# Reading a nanobody interface on a fungal ketoreductase domain protein

The target is a ketoreductase (KR) domain-containing protein from Hericium alpestre, and the sequence may cover only one domain of it.

Target sequence: MGVLFSFLTPTYYRESFPPAPEWTPNNMPDLSGKVVIVTGGNSGIGREAVKCLLKKNAKVYIASRSEERIRRAINELRDETGREALSLQLDLSDLRSVRRAAQEFTSKEPKLDILINNG

Starting nanobody (VHH) sequence: QVQLQESGGGLVQAGGSLRLSCAASGRTSNIIIMGWFRKAPGKEREFVAAIRLIDDETYYADSVKGRFAFSRDNAKNTVYLQMNSLKPEDTAVYYCVAIAGAGPLPGGPVEQFYWGQGTQVTVSS

In silico complex, binder last:
Amino acid sequence: MGVLFSFLTPTYYRESFPPAPEWTPNNMPDLSGKVVIVTGGNSGIGREAVKCLLKKNAKVYIASRSEERIRRAINELRDETGREALSLQLDLSDLRSVRRAAQEFTSKEPKLDILINNG
Amino acid sequence: QVQLQESGGGLVQAGGSLRLSCAASGRTSNIIIMGWFRKAPGKEREFVAAIRLIDDETYYADSVKGRFAFSRDNAKNTVYLQMNSLKPEDTAVYYCVAIAGAGPLPGGPVEQFYWGQGTQVTVSS
Repeated sequence: MGVLFSFLTPTYYRESFPPAPEWTPNNMPDLSGKVVIVTGGNSGIGREAVKCLLKKNAKVYIASRSEERIRRAINELRDETGREALSLQLDLSDLRSVRRAAQEFTSKEPKLDILINNG
Repeated sequence: QVQLQESGGGLVQAGGSLRLSCAASGRTSNIIIMGWFRKAPGKEREFVAAIRLIDDETYYADSVKGRFAFSRDNAKNTVYLQMNSLKPEDTAVYYCVAIAGAGPLPGGPVEQFYWGQGTQVTVSS
């Protein structure tokens, strides 16, 4: 079980522990060398987060259920930002999918720097 | 913004004990989870243990459950991992991790992960 995502479950801290904003789109630092996962990053608010991160040179994985929708988002974001996000197929409701995604990610990356858990 | 320093690693015989320490400095008020991962040669980095700082709830990998235990010193922003009944399979570099909440971006709250440089644990037979 002990995979990268095992302690992501307690999201309630974020609502009850809101520090002063460290980042906004206007003051976000350069993120070169940072590895980021955005769940639900292929659409909506998650996609906006990916766009911001790509503009700051982060290595961004879009994690969602549909490889096809992820691929479409990657193409659109490349056109908008000049940068490519990476794909990580992930169904948060399926423990086997979570384990496979964690194994795939850890085979490619030595660490995770930032997580945006959008869905 | 958060720096982590691990200590307490070393060489120990199988069946022995070690206590790892991880001291956090910098912007520590935003830290919500601290934990440990380990990397053994030829293996991927794997989860060992984590503690949720608001209520001290702990989580352990199955391979260490019952043998490893968390504690902490709130005054010093330091967590400890007591490692008992050590086995050669526990040999690895142990990395402290801290997860901090950051300000909002589109898409929701940001969680930043900070990693220590690692401390070597070697368990001889």

The site spans target helices bearing Leu4, Phe7 and Leu8, Ile45 to Leu53, and Thr106 and Ser107. It also takes in the strand from Ile114 to Asn117 and loop residues such as Trp23 and Met28.

All structures and binding outcomes here come from computation, not measurement. Residues are numbered sequentially along each chain, without an antibody numbering scheme. Each mutant is built on and compared with the reference, the best design so far. The first reference is the starting nanobody, which the modelling cannot place reliably on the target.

## 1. G107N

What happens when the binder's Gly107, in CDR3, takes on a polar amide side chain?

Result: The mutant is a poorer predicted binder. Neither version has a dependable position on the target, so contacts cannot explain the difference.

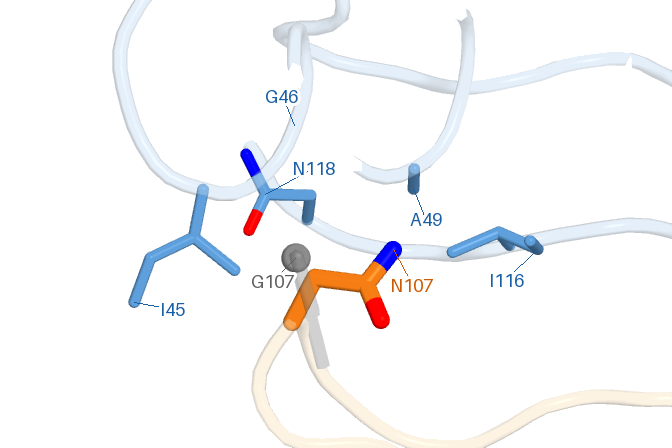
G107N near target Ile45, Ala49, Ile116 and Asn118, with the old side chain in gray, the new one in orange and target residues in blue. Dashes in these pictures mark polar contacts in a single prediction; the text counts only contacts that most of the models share.

## 2. A102P

How does CDR3 respond when a backbone-restricting proline replaces the binder's Ala102?

Result: The substitution brings a predicted loss. Proline can stiffen a loop, but the binding mode stays unresolved and the cause of the loss is unclear.

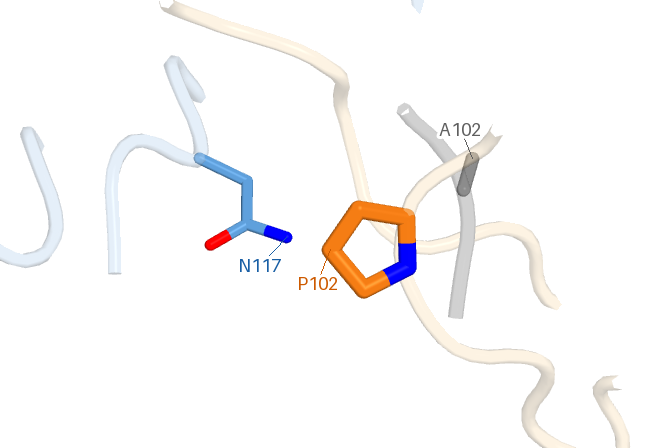
A102P near target Asn117, with the old binder overlaid on the new pose.

## 3. I33L, R52S, D55Q and E111G

What follows from swapping CDR1's Ile33 for its isomer while removing the charges of Arg52 and Asp55 in CDR2 and Glu111 in CDR3?

Result: The modelled interaction gets weaker. The placement remains uncertain, and no single substitution can be blamed.

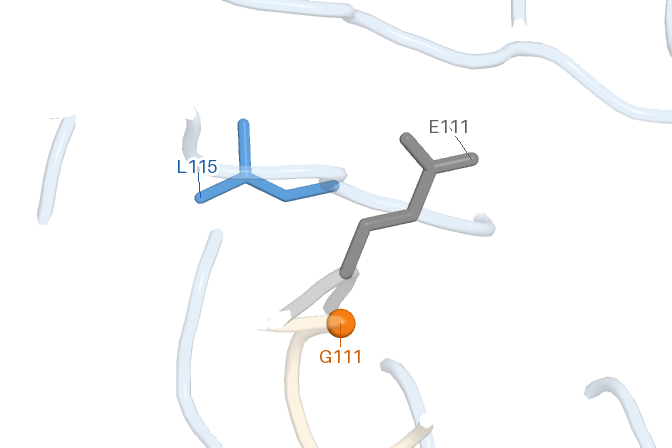
E111G near target Leu115, with the old binder overlaid on the new pose.

## 4. D55P

What is the effect of proline in place of the binder's acidic Asp55, in CDR2?

Result: This is a predicted loss. The substitution removes both a charge and a backbone NH, but without a trustworthy complex neither can be tied to the outcome.

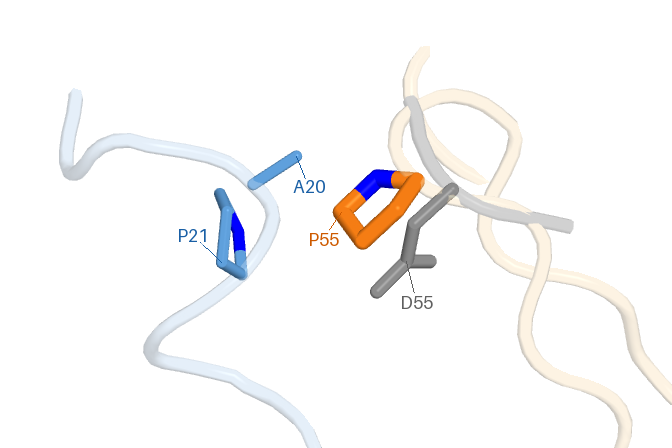
D55P near target Ala20 and Pro21, with the old binder overlaid on the new pose.

## 5. R27H

How does the binder fare when Arg27, in CDR1, becomes a shorter, mostly neutral histidine?

Result: It is a poorer predicted binder, with no reliable contacts before or after to show why.

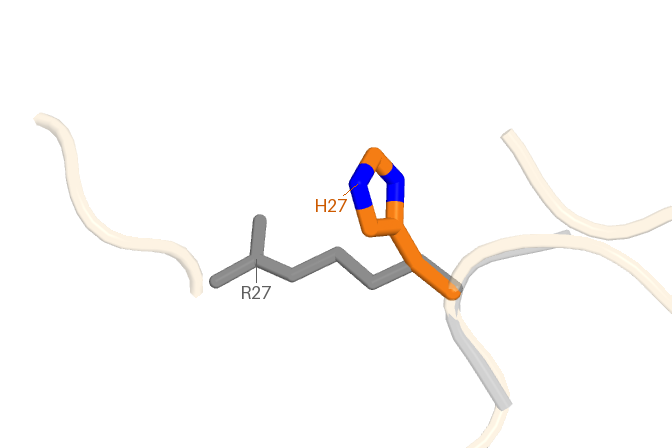
R27H with the old binder overlaid on the new pose and no target residue near enough to draw.

## 6. N30D

What does a negative charge do at the binder's Asn30, in CDR1, if the shape barely changes?

Result: The modelled interaction weakens. The docking is still too doubtful to suggest a reason.

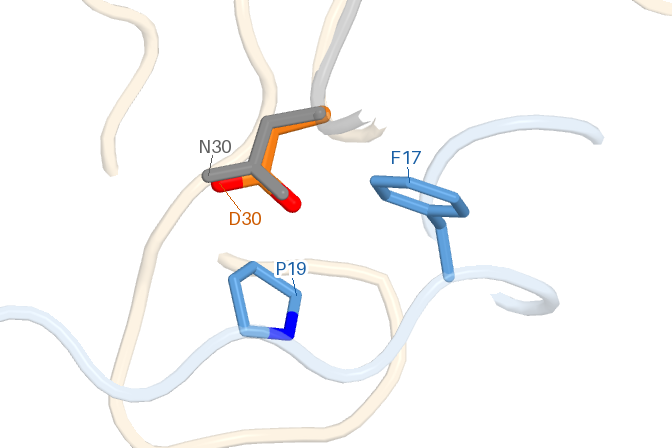
N30D near target Phe17 and Pro19.

## 7. R52Q

What happens when CDR2's Arg52 becomes a polar but uncharged glutamine?

Result: The outcome is a predicted loss, again without a settled pose to interpret. The reference is still the starting nanobody.

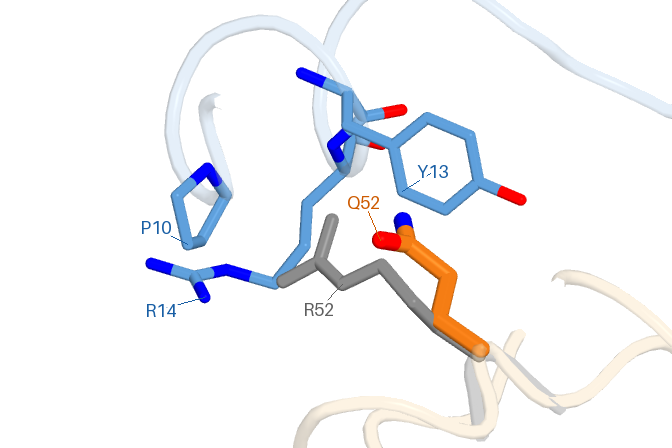
R52Q near target Pro10, Tyr13 and Arg14, with the old binder overlaid on the new pose.

## 8. G108L

How does a branched hydrophobic side chain affect the binder at Gly108, in CDR3?

Result: The mutant is a better predicted binder and becomes the reference. With glycine the nanobody has no reliable placement, whereas Leu108 rests against target Ile45, Ile116 and Asn118. The leucine probably supplies an anchor that glycine cannot, burying nonpolar surface where a target helix meets the strand.

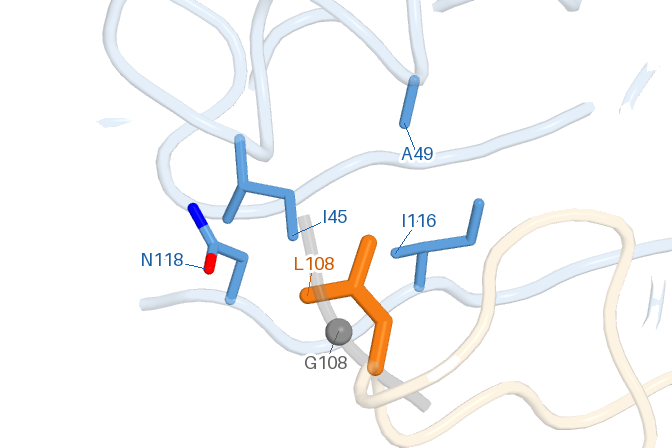
G108L beside target Ile45, Ala49, Ile116 and Asn118.

## 9. I54S

What comes of replacing the binder's hydrophobic Ile54, in CDR2, with a small polar serine?

Result: The modelled interaction gets weaker, and the reference stays. Ile54 has no consistent partner on the target, yet with serine the pose becomes unreliable. Direct contacts do not account for this.

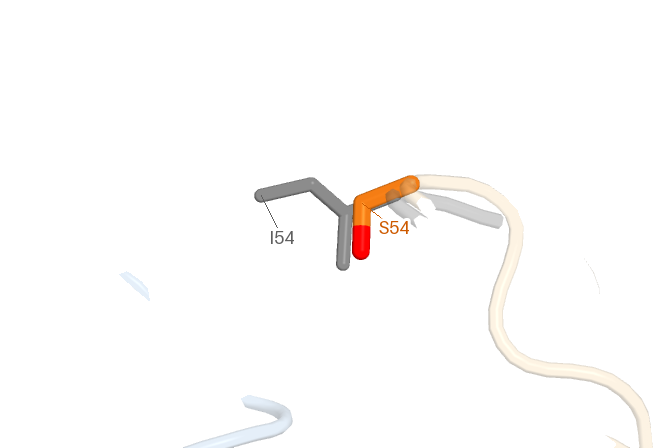
I54S with the mutant overlaid on the earlier design's pose and no target residue near enough to draw.

## 10. L108F

What changes when the binder's Leu108, in CDR3, becomes an aromatic phenylalanine?

Result: There is a predicted loss, so leucine is kept. Its fit against target Ile45, Ile116 and Asn118 gives way to an uncertain placement. Glycine also leaves the pose unresolved, which suggests that this spot needs a hydrophobic group of moderate size and that a rigid ring fits badly.

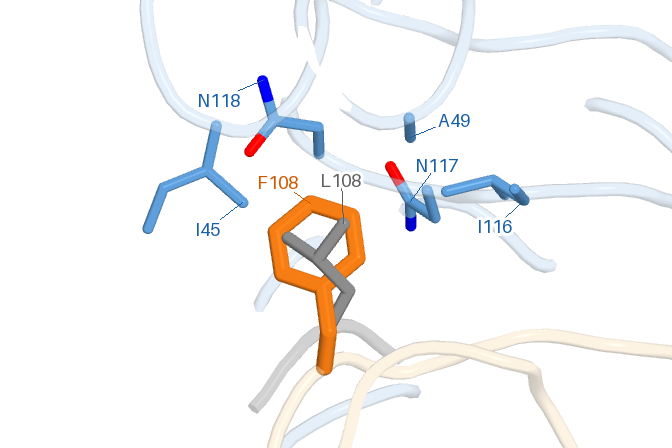
L108F beside target Ile45, Ala49, Ile116, Asn117 and Asn118.

## 11. L105F

How does the same leucine-to-phenylalanine substitution play out at CDR3 position 105?

Result: Predicted binding is about unchanged, and the reference keeps leucine. Leu105 touches target Ala49, while the ring also reaches Pro25, Met28, Cys52, Leu53 and Ile116.

Elsewhere, the backbone of binder Gln1 hydrogen-bonds to target Glu22, binder Asn30 bonds to the backbone of target Ala20, and binder Pro104 meets target Thr24. Binder Ile32 loses target Phe17. The patch seems to accept either side chain, and wider contact need not mean a better design.

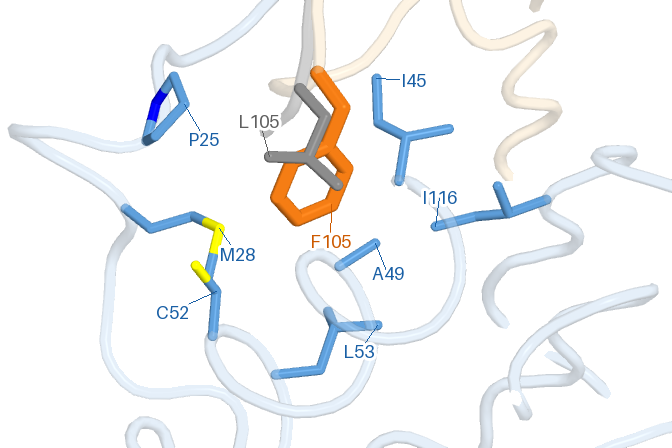
L105F among target Pro25, Met28, Ile45, Ala49, Cys52, Leu53 and Ile116.

## 12. P106L

What happens when the binder's Pro106, in CDR3, gives way to leucine?

Result: A large predicted gain makes this mutant the reference. Pro106 lies against target Glu22, in a loop, whereas Leu106 sits on the helix at Ile45, Glu48 and Ala49. Binder Leu105 now reaches target Met28 and Leu53, and binder Ile54 meets target Ser16, although binder Pro104 loses its packing with target Trp23.

Removing proline's constraint and adding a longer nonpolar side chain plausibly lets CDR3 settle against the helix, seating the neighbouring leucine too.

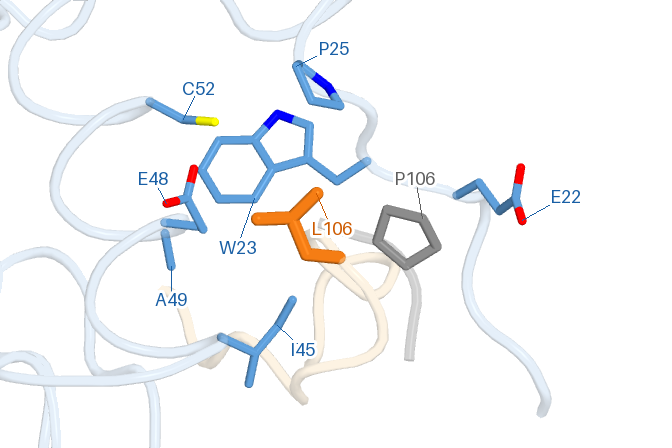
P106L beside target Glu22, Trp23, Pro25, Ile45, Glu48, Ala49 and Cys52.

## 13. I54S, G101R, E111Y and Q112L

How does the binder respond to serine at CDR2 position 54, combined with arginine at 101, tyrosine at 111 and leucine at 112 in CDR3?

Result: The modelled interaction gets stronger, and all four substitutions pass into the reference. Binder Tyr111 keeps the backbone hydrogen bond that glutamate makes with target Leu115 and adds packing against target Leu8. Binder Gln112 only grazes target Trp23, Asp113 and Ile114, whereas Leu112 nestles against Ile114.

Binder Arg101 merely brushes target Phe17, much as glycine brushes Phe17 and Ala20, and Ser54 gives up isoleucine's contact with target Ser16. Binder Phe37 gains target Leu4, and binder Pro109 forms a backbone hydrogen bond with target Asn117.

Better hydrophobic cover along the strand is a plausible explanation, but no substitution can be credited individually. I54S alone is a predicted loss in mutant 9, on an earlier reference, so it may simply be carried along here.

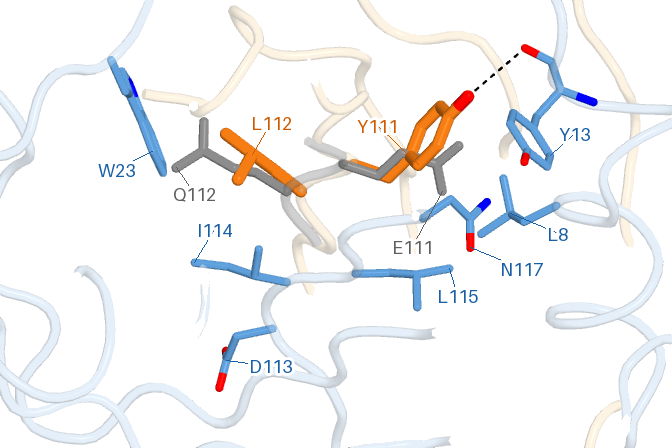
E111Y and Q112L beside target Leu8, Tyr13, Trp23, Asp113, Ile114, Leu115 and Asn117.

## 14. F113K

What is the effect of a flexible, positively charged lysine in place of the binder's Phe113, in CDR3?

Result: The mutant is a far poorer predicted binder, and phenylalanine stays. Phe113 lies against target Leu4, Leu8, Leu112 and Asp113. Lysine keeps the contact and backbone hydrogen bond with Asp113 but loses the leucines.

Binder Glu44 also loses its hold on target Thr106 and Ser107. Binder Ile33 and Phe47 pick up target Tyr13 and Gly2, respectively, while binder Asp55 comes close to the like-charged target Glu15. The ring probably secures a hydrophobic cluster that lysine cannot fill, even with an acidic neighbour on offer.

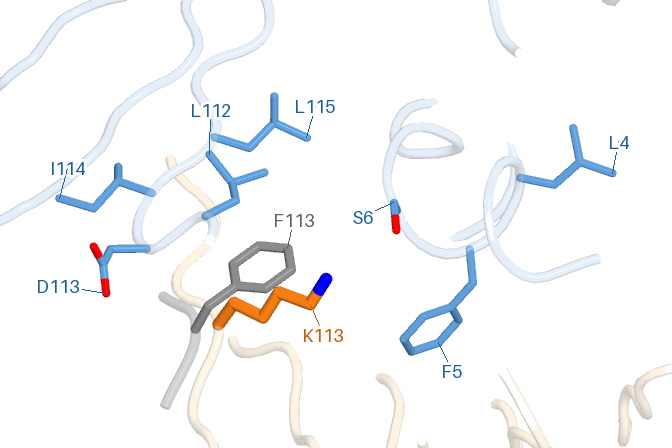
F113K beside target Leu4, Phe5, Ser6 and Leu112 through Leu115.

## 15. L106F

What does an aromatic ring do in place of the binder's Leu106, in CDR3?

Result: There is no clear predicted change, so the reference stands. Phe106 keeps target Glu48 and Ala49 but trades Ile45 for Pro25 and Cys52. Binder Leu112 gains target Trp23, while binder Leu105 loses target Leu53. These exchanges appear to balance, suggesting room for either large hydrophobic side chain.

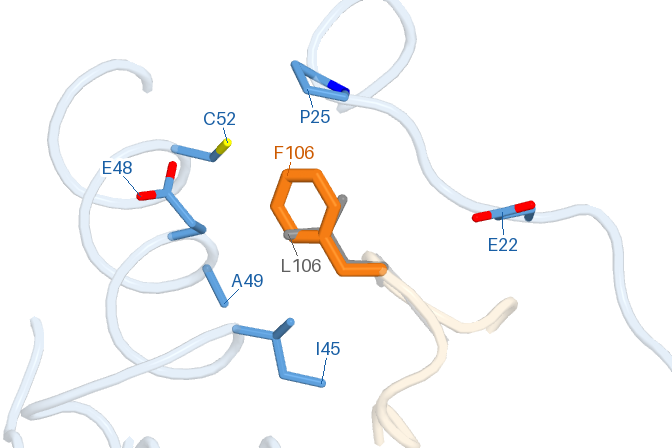
L106F beside target Glu22, Pro25, Ile45, Glu48, Ala49 and Cys52.

## The best design

The best design is mutant 13, which carries I54S, G101R, P106L, G108L, E111Y and Q112L. It is a far better predicted binder than the start, and its interface is modelled with confidence.

Final sequence: QVQLQESGGGLVQAGGSLRLSCAASGRTSNIIIMGWFRKAPGKEREFVAAIRLSDDETYYADSVKGRFAFSRDNAKNTVYLQMNSLKPEDTAVYYCVAIARAGPLLGLPVYLFYWGQGTQVTVSS

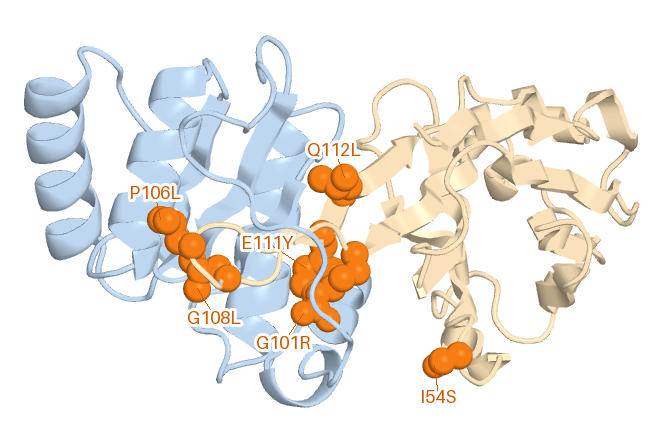
The whole final complex, with the target in pale blue, the binder in pale orange and side chains that differ from the start as orange spheres.

## What this target wants

The predictions favor a hydrophobic CDR3 that covers the target's Ile45 to Leu53 helix and runs along its strand. Binder position 108 prefers leucine to glycine or phenylalanine, against target Ile45 and Ile116. Positions 105 and 106 accept leucine or phenylalanine. Phenylalanine suits position 113, against target Leu4, Leu8 and Leu112.

Backbone hydrogen bonds join binder Pro109, Tyr111 and Phe113 to target Asn117, Leu115 and Asp113, respectively. Tyr111 and Leu112 add nonpolar packing, though they are tested only within a group.

Outside CDR3, binder Ile33, Phe37, Phe47, Ala50 and Tyr59 cover target Val3, Leu4 and Phe7. Binder Arg52 rests on target Tyr12, while framework Glu44, Arg45 and Trp115 add hydrogen bonds. Most of these positions are never varied, so their preferences remain open.

The predictions argue against proline at binder position 106, glycine or phenylalanine at 108, and lysine at 113. They favor nonpolar side chains sized to each patch over extra bulk for its own sake.